The surface that the binder covers lies mainly on the β-strands of a bacterial cold shock domain-containing protein. Exposed aromatic side chains make up much of this face, and the adjoining loops contribute arginine, proline and lysine. The binder is a 72-residue helical minibinder.

Target sequence: MSERLTGLVRWFSPRRGYGFIQLPEGEDVFVHFSEIRGDGFKTLYEGEEVEFSVKDAPKGLQAVDVVRLNIYAPPYEPES

Starting binder sequence: QLPEISDRQFEAPADFFIDAVREDAEQRREYRQMFREIYEDAIRLGLGVSRRVADRGYRAVEEAAEEADRQQ

Predicted complex (target, then binder):
Amino acid sequence: MSERLTGLVRWFSPRRGYGFIQLPEGEDVFVHFSEIRGDGFKTLYEGEEVEFSVKDAPKGLQAVDVVRLNIYAPPYEPES
Amino acid sequence: QLPEISDRQFEAPADFFIDAVREDAEQRREYRQMFREIYEDAIRLGLGVSRRVADRGYRAVEEAAEEADRQQ
Repeated sequence: MSERLTGLVRWFSPRRGYGFIQLPEGEDVFVHFSEIRGDGFKTLYEGEEVEFSVKDAPKGLQAVDVVRLNIYAPPYEPES
Repeated sequence: QLPEISDRQFEAPADFFIDAVREDAEQRREYRQMFREIYEDAIRLGLGVSRRVADRGYRAVEEAAEEADRQQ
């Protein structure tokens, strides 16, 4: 199992499909929309708390399997 | 408008797109274009990344894509 980290979204551009997550140690981690877990709209919001794994690349860290922790969008469910 | 992008913030996306253009022949052209737009925004808008770091990353993605195309 990959180690999981928690960070805050520093910024994310839905138009360009990428952004950065800030770790508590101050290092930024690149995130591409393809790594955002979920079946809804693949975007992140500045200041949002996320959980993710990292892939260590030669020139920096890349986020893998990013899960949003503070989602208040209601799930789309049929009402009875 | 895009926020500022530091040298370190630019290097990580360059690595991602190098891998993407090497591994995904179906989307290689799209990945090259996505990174080109990031690069042009970084240098045109003066987002904080140095020209040398931005040029280095752009060249690396292009070289990786060209090499991957030759192996197709």

All structures and effects described here are predictions, and none rests on a binding measurement. Each mutant is made from, and compared with, the working design, meaning the best design up to that point. At first this is the starting binder, which has no reliable placement on the target.

## Mutant 1: position 12

The binder receives threonine in place of Ala12, a first-helix residue with no assignable contacts. The mutant is inferior by the score and is dropped. It also lacks a reliable placement, so contacts cannot explain the decline.

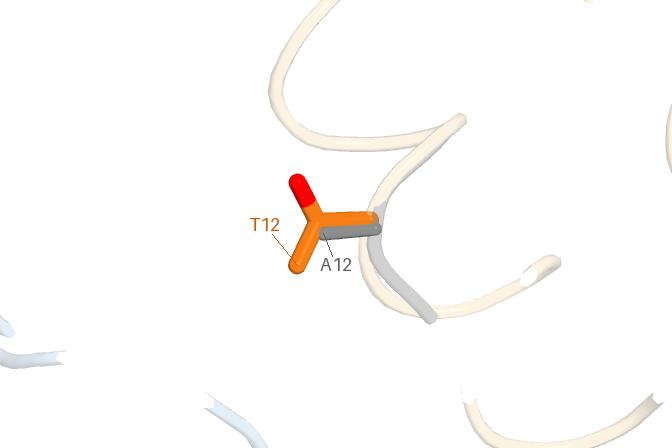
Threonine (orange) in place of Ala12 (gray), with the old binder laid onto the new pose and no target residue (otherwise blue) near enough to draw. Dashes in these pictures mark polar contacts in a single prediction; the text follows the consensus of the predictions, so the two can differ.

## Mutant 2: position 37

The second helix takes alanine in place of Glu37, whose partners are likewise unknown. Computed binding stays about level, the binder's position remains uncertain, and Glu37 is retained.

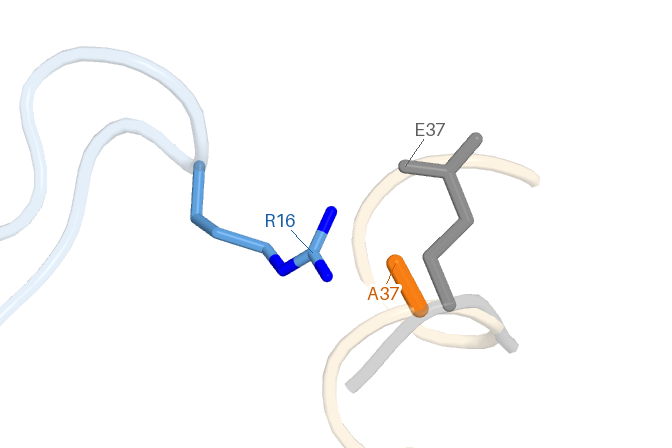
Alanine in place of Glu37, shown with target Arg16.

## Mutant 3: positions 2 and 16

This mutant has valine in place of Leu2, in the N-terminal loop, and glycine in place of Phe16, in the first helix. Neither original residue has defined contacts. The modelled interaction gets weaker, and both replacements are discarded. No dependable pose emerges. Glycine removes an aromatic ring and may loosen the helix, but its effect cannot be separated from that of valine.

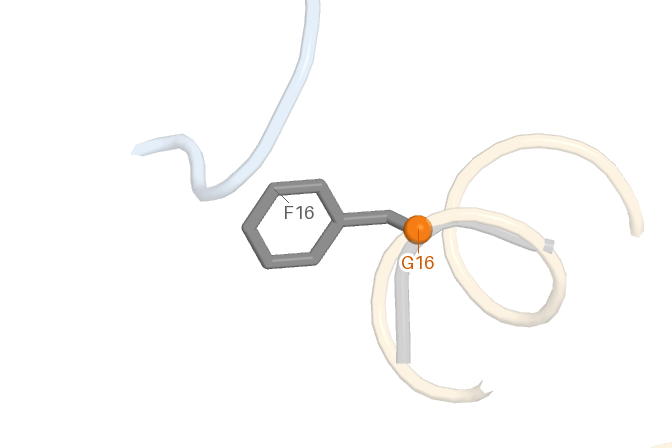
Glycine in place of Phe16, with the old binder laid onto the new pose and no target residue within drawing range.

## Mutant 4: positions 4 and 45

Proline in place of loop residue Glu4 accompanies phenylalanine in place of Leu45 in the second helix, again without known prior contacts. The score is essentially unchanged. Docking remains unresolved, and neither replacement is kept.

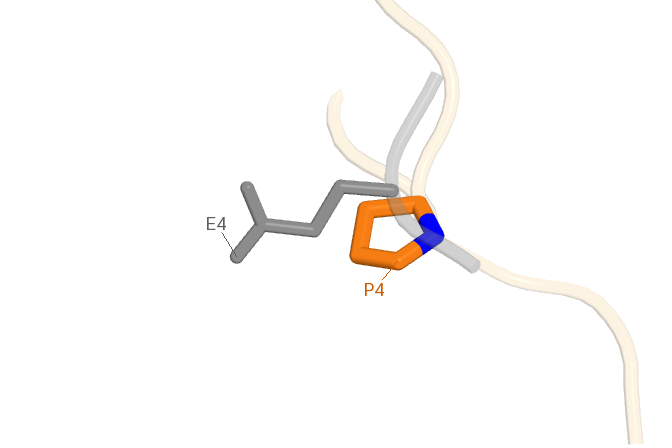
Proline in place of Glu4, with no target residue close enough to show.

## Mutant 5: position 15

The first helix carries glutamate in place of Asp15, which has no established partner. Computed binding goes up, and this mutant becomes the working design.

The binder now has a defined pose, in which Glu15 lies against target Ala57, Pro58 and Lys59 and forms a hydrogen bond to the Lys59 backbone. Because the charge is unchanged, the likely advantage is reach: an extra methylene may let the side chain rest along the target loop while its carboxylate meets the backbone.

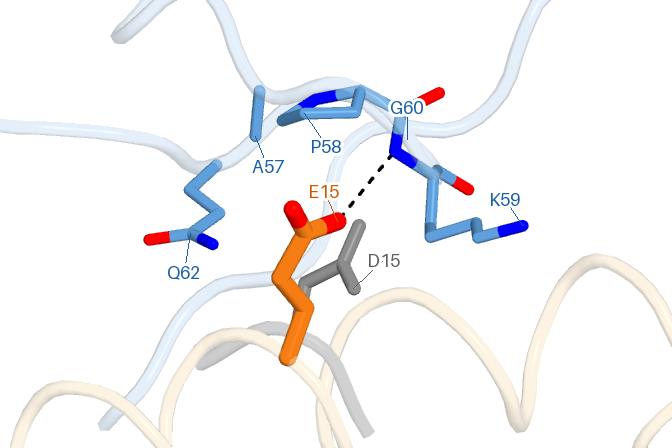
Glutamate in place of Asp15, with target Ala57, Pro58, Lys59, Gly60 and Gln62.

## Mutant 6: position 16

The replacement is isoleucine in place of Phe16, whose ring rests against target Phe30 and His32. The modelled interaction gets much weaker, so Phe16 stays. The mutant can no longer be placed reliably. A smaller, β-branched side chain probably cannot reproduce the broad contact that a flat ring makes with these target rings.

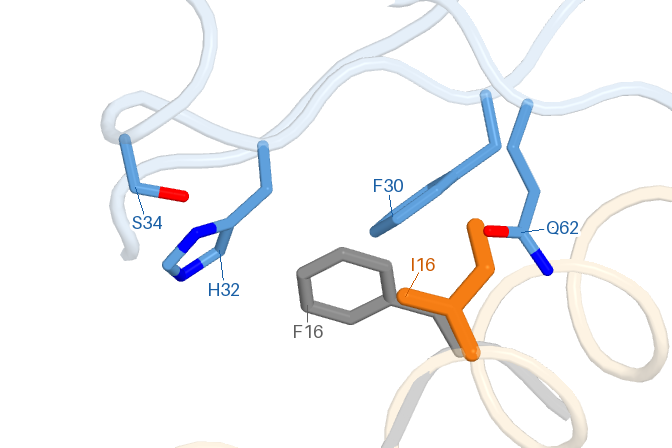
Isoleucine in place of Phe16, laid onto the earlier design's pose beside target Phe30, His32, Ser34 and Gln62.

## Mutant 7: position 12

Threonine in place of Ala12 now enters the design carrying Glu15, where the alanine contacts target Phe30 and Gly60. By the score the mutant is far inferior, and it is set aside. The defined pose is lost. One possibility is that, in this background, the space around alanine is too tight for a branched side chain.

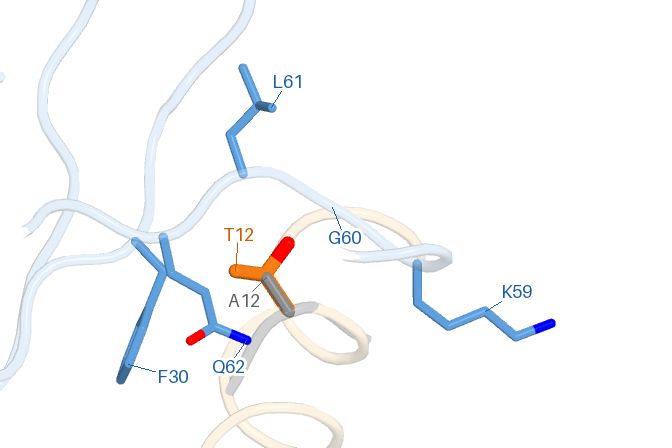
Threonine in place of Ala12, laid onto the earlier design's pose near target Phe30 and Lys59 through Gln62.

## Mutant 8: positions 3 and 13

Tyrosine in place of Pro3 is combined with isoleucine in place of Pro13. The loop residue Pro3 touches target Trp11, while Pro13, in the first helix, touches target Phe30. Computed binding goes up sharply, and both replacements pass into the working design.

Tyr3 covers target Trp11 and Ser13, and Ile13 spans target Tyr18, Phe20 and Phe30. Elsewhere, binder Ala12 loses its contact with target Gly60, and close packing against target Arg16 shifts from binder Asp41 to Glu37. The larger side chains plausibly bury more of the aromatic face, and removing a helical proline may also steady the backbone. Neither replacement can be credited alone.

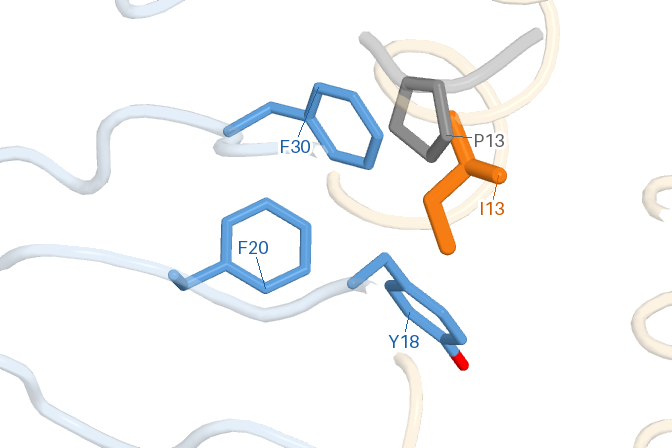
Isoleucine in place of Pro13, with target Tyr18, Phe20 and Phe30.

## Mutant 9: position 41

The second helix receives tyrosine in place of Asp41, which forms a salt bridge with target Arg16. A much weaker modelled interaction results, and Asp41 is retained. The binder's placement becomes uncertain, suggesting that a bulky neutral ring is a poor substitute for a carboxylate paired with this arginine.

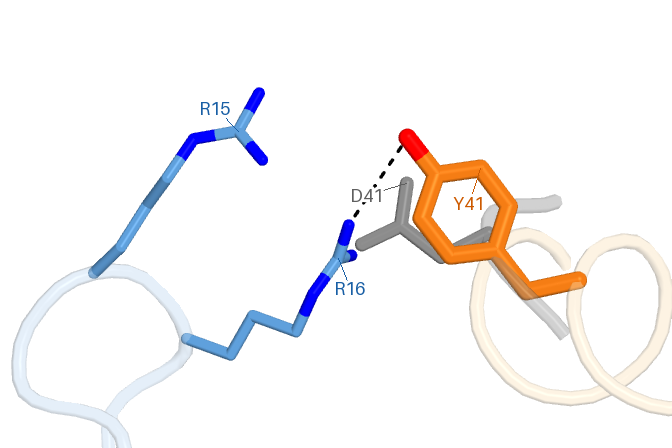
Tyrosine in place of Asp41, with target Arg15 and Arg16.

## Mutant 10: position 12

The design carrying Tyr3, Ile13 and Glu15 takes threonine in place of Ala12, which here only grazes target Phe30 and Lys59. The mutant is far superior by the score and becomes the working design.

Thr12 sits against target Phe30 and Gly60 and forms a hydrogen bond to the backbone of target Lys59. Binder Ile5 also gains contact with target Tyr18. The same replacement is unfavorable in mutants 1 and 7, so its value depends on the surrounding sequence. The replacements at positions 3 and 13 may have shifted the fit, leaving a gap that threonine can fill.

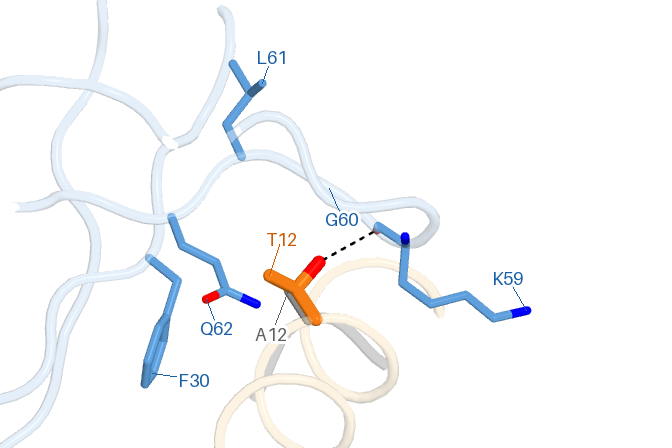
Threonine in place of Ala12, with target Phe30 and Lys59 through Gln62.

## Mutant 11: position 8

Aspartate in place of Arg8 reverses the charge of a first-helix residue that only brushes target Lys59. Computed binding hardly moves, and Arg8 remains. Asp8 is just as marginal a neighbor of the lysine, so the opposite charges presumably interact too loosely to matter.

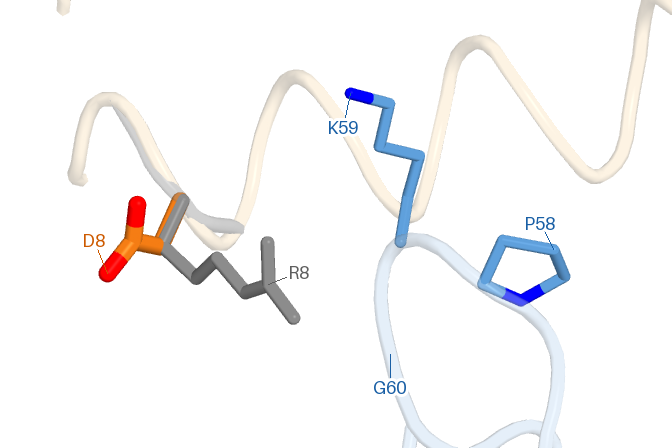
Aspartate in place of Arg8, with target Pro58, Lys59 and Gly60.

## Mutant 12: position 38

This mutant has valine in place of Ile38, a second-helix residue lying against target Tyr18. The modelled interaction gets weaker, and the replacement is dropped. Val38 meets the same tyrosine, so the contacts offer no clear explanation. With one carbon fewer, it may cover the ring less fully.

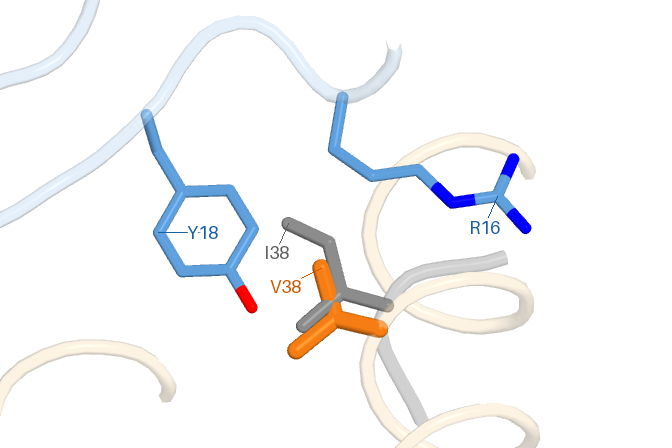
Valine in place of Ile38, with target Arg16 and Tyr18.

## Mutant 13: position 12

Valine in place of Thr12 alters a residue that contacts target Phe30 and Gly60 and hydrogen-bonds to the target's Lys59 backbone. The two designs are about equal by the score, and Thr12 is kept.

Val12 lacks the hydrogen bond but touches target Phe20, Phe30, Lys59, Gly60 and Gln62, while binder Phe17 gains contact with target His32. Wider packing may offset the lost bond. In this background, a small branched shape appears to matter more than the hydroxyl.

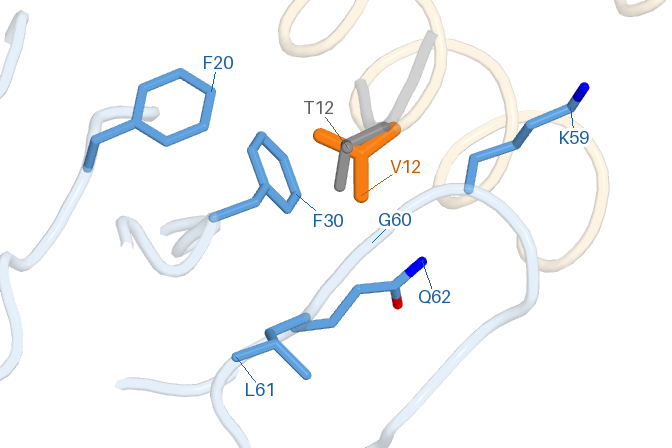
Valine in place of Thr12, with target Phe20, Phe30 and Lys59 through Gln62.

## Mutant 14: positions 3 and 15

Proline in place of Tyr3 and aspartate in place of Glu15 restore two starting residues. Tyr3 contacts target Trp11 and Ser13, while Glu15 runs along target Ala57, Pro58 and Lys59 and bonds to the Lys59 backbone. Computed binding goes down steeply, and neither replacement is adopted.

Pro3 keeps target Trp11 but loses Ser13. Asp15 preserves the hydrogen bond and packing at target Lys59 but no longer reaches Ala57 or Pro58. Reduced packing is a likely cause, although each position's share is unknown.

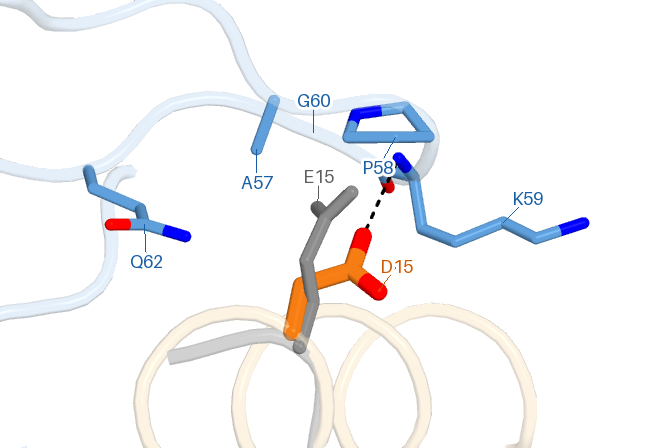
Aspartate in place of Glu15, with target Ala57, Pro58, Lys59, Gly60 and Gln62.

## Mutant 15: positions 4 and 41

The binder takes alanine in place of Glu4, which skims target Trp11, and serine in place of Asp41, the salt-bridge partner of target Arg16. This combination is far inferior by the score and is discarded.

Ala4 still skims the tryptophan, whereas Ser41 makes only slight contact with the arginine. Binder Tyr3 also loses its packing against target Ser13, as does binder Glu37 against target Arg16. Loss of the salt bridge would account for both this result and that of mutant 9, although a contribution from Ala4 cannot be excluded.

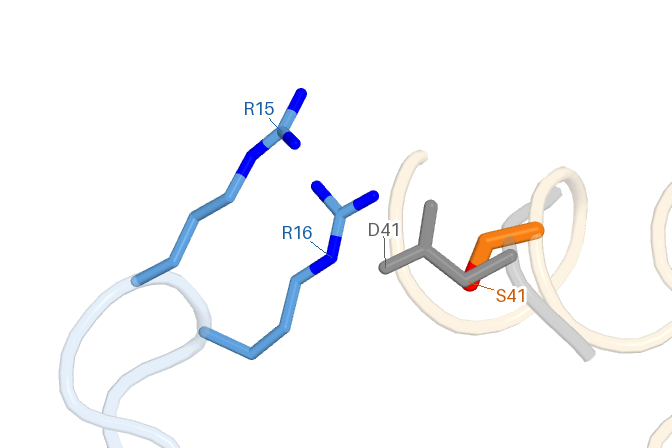
Serine in place of Asp41, with target Arg15 and Arg16.

## Mutant 16: positions 17 and 19

The first helix carries methionine in place of Phe17, which lightly touches target His32, and tyrosine in place of Asp19, which forms a salt bridge with target Lys55. The modelled interaction gets far weaker, leaving the working design as it is.

Neither new residue holds a consistent contact with the target. Binder Ile5, Phe16 and Met34 also lose their packing against target Tyr18, Gln62 and Phe33, respectively. Such scattered losses suggest a change in how the binder sits, which cannot be assigned to either replacement alone.

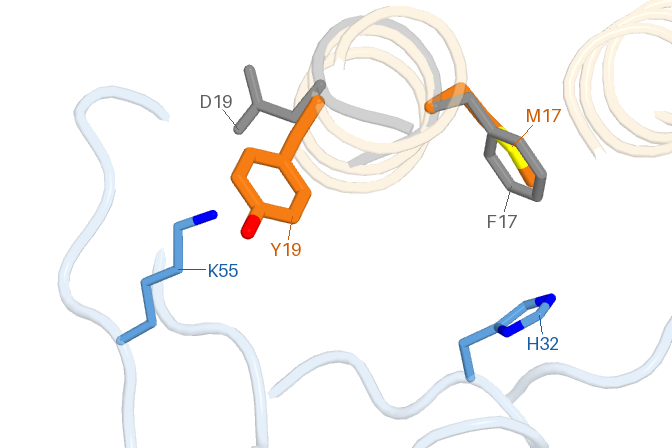
Tyrosine in place of Asp19 and methionine in place of Phe17, with target His32 and Lys55.

## Mutant 17: position 19

Serine in place of Asp19 changes only the salt-bridge partner of target Lys55. Computed binding is about the same, and Asp19 stays.

Ser19 scarcely reaches the lysine, while binder Tyr31 gains contact with target His32. The salt bridge thus seems dispensable, or readily compensated. The decline in mutant 16 more likely reflects the bulk of tyrosine, the replacement of Phe17, or both.

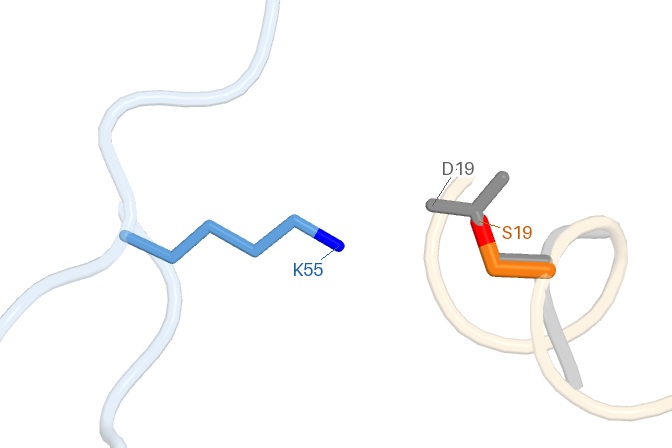
Serine in place of Asp19, with target Lys55.

## The resulting design and the target's preferences

The best design overall is mutant 10, which differs from the start by Tyr3, Thr12, Ile13 and Glu15. It is far superior to the starting binder by the score, and its interface is predicted with confidence.

Final binder sequence: QLYEISDRQFETIAEFFIDAVREDAEQRREYRQMFREIYEDAIRLGLGVSRRVADRGYRAVEEAAEEADRQQ

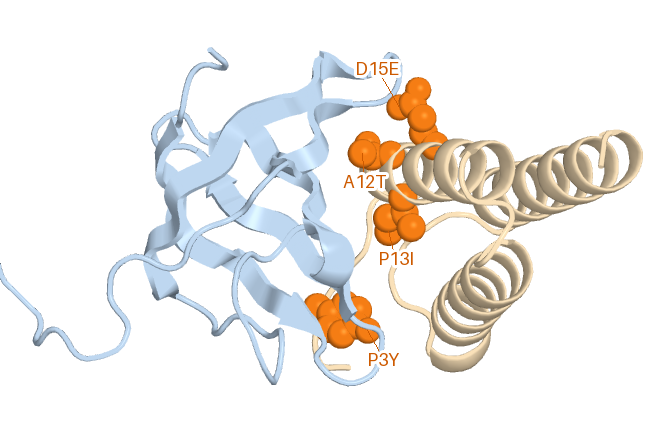
The whole final complex, with the target pale blue, the binder pale orange and the side chains that differ from the start as orange spheres.

The predictions favor broad, mostly nonpolar coverage of the target's aromatic face. On the binder, this means an aromatic ring at position 16 against target Phe30 and His32, and isoleucine at 38 against target Tyr18. Tyrosine at 3 and isoleucine at 13 are favored as a pair, reaching from target Trp11 to Phe30. Binder Ile5, Gln9, Glu11 and Met34 add further contacts, but alternatives there are untested.

Along the target loop around Lys59, the predictions favor glutamate at binder position 15 and a small branched residue, threonine or valine, at 12. Threonine helps only once Tyr3 and Ile13 are present. Target Arg16 is best served by an acidic partner at binder position 41, with binder Glu37 also forming a salt bridge to it. Charge appears to matter much less at binder positions 8 and 19.

The changes to avoid in the binder, as modelled, are removing the ring at 16, shortening the side chain at 15 or 38, neutralizing 41, restoring the pair of prolines at 3 and 13, and combining methionine at 17 with tyrosine at 19.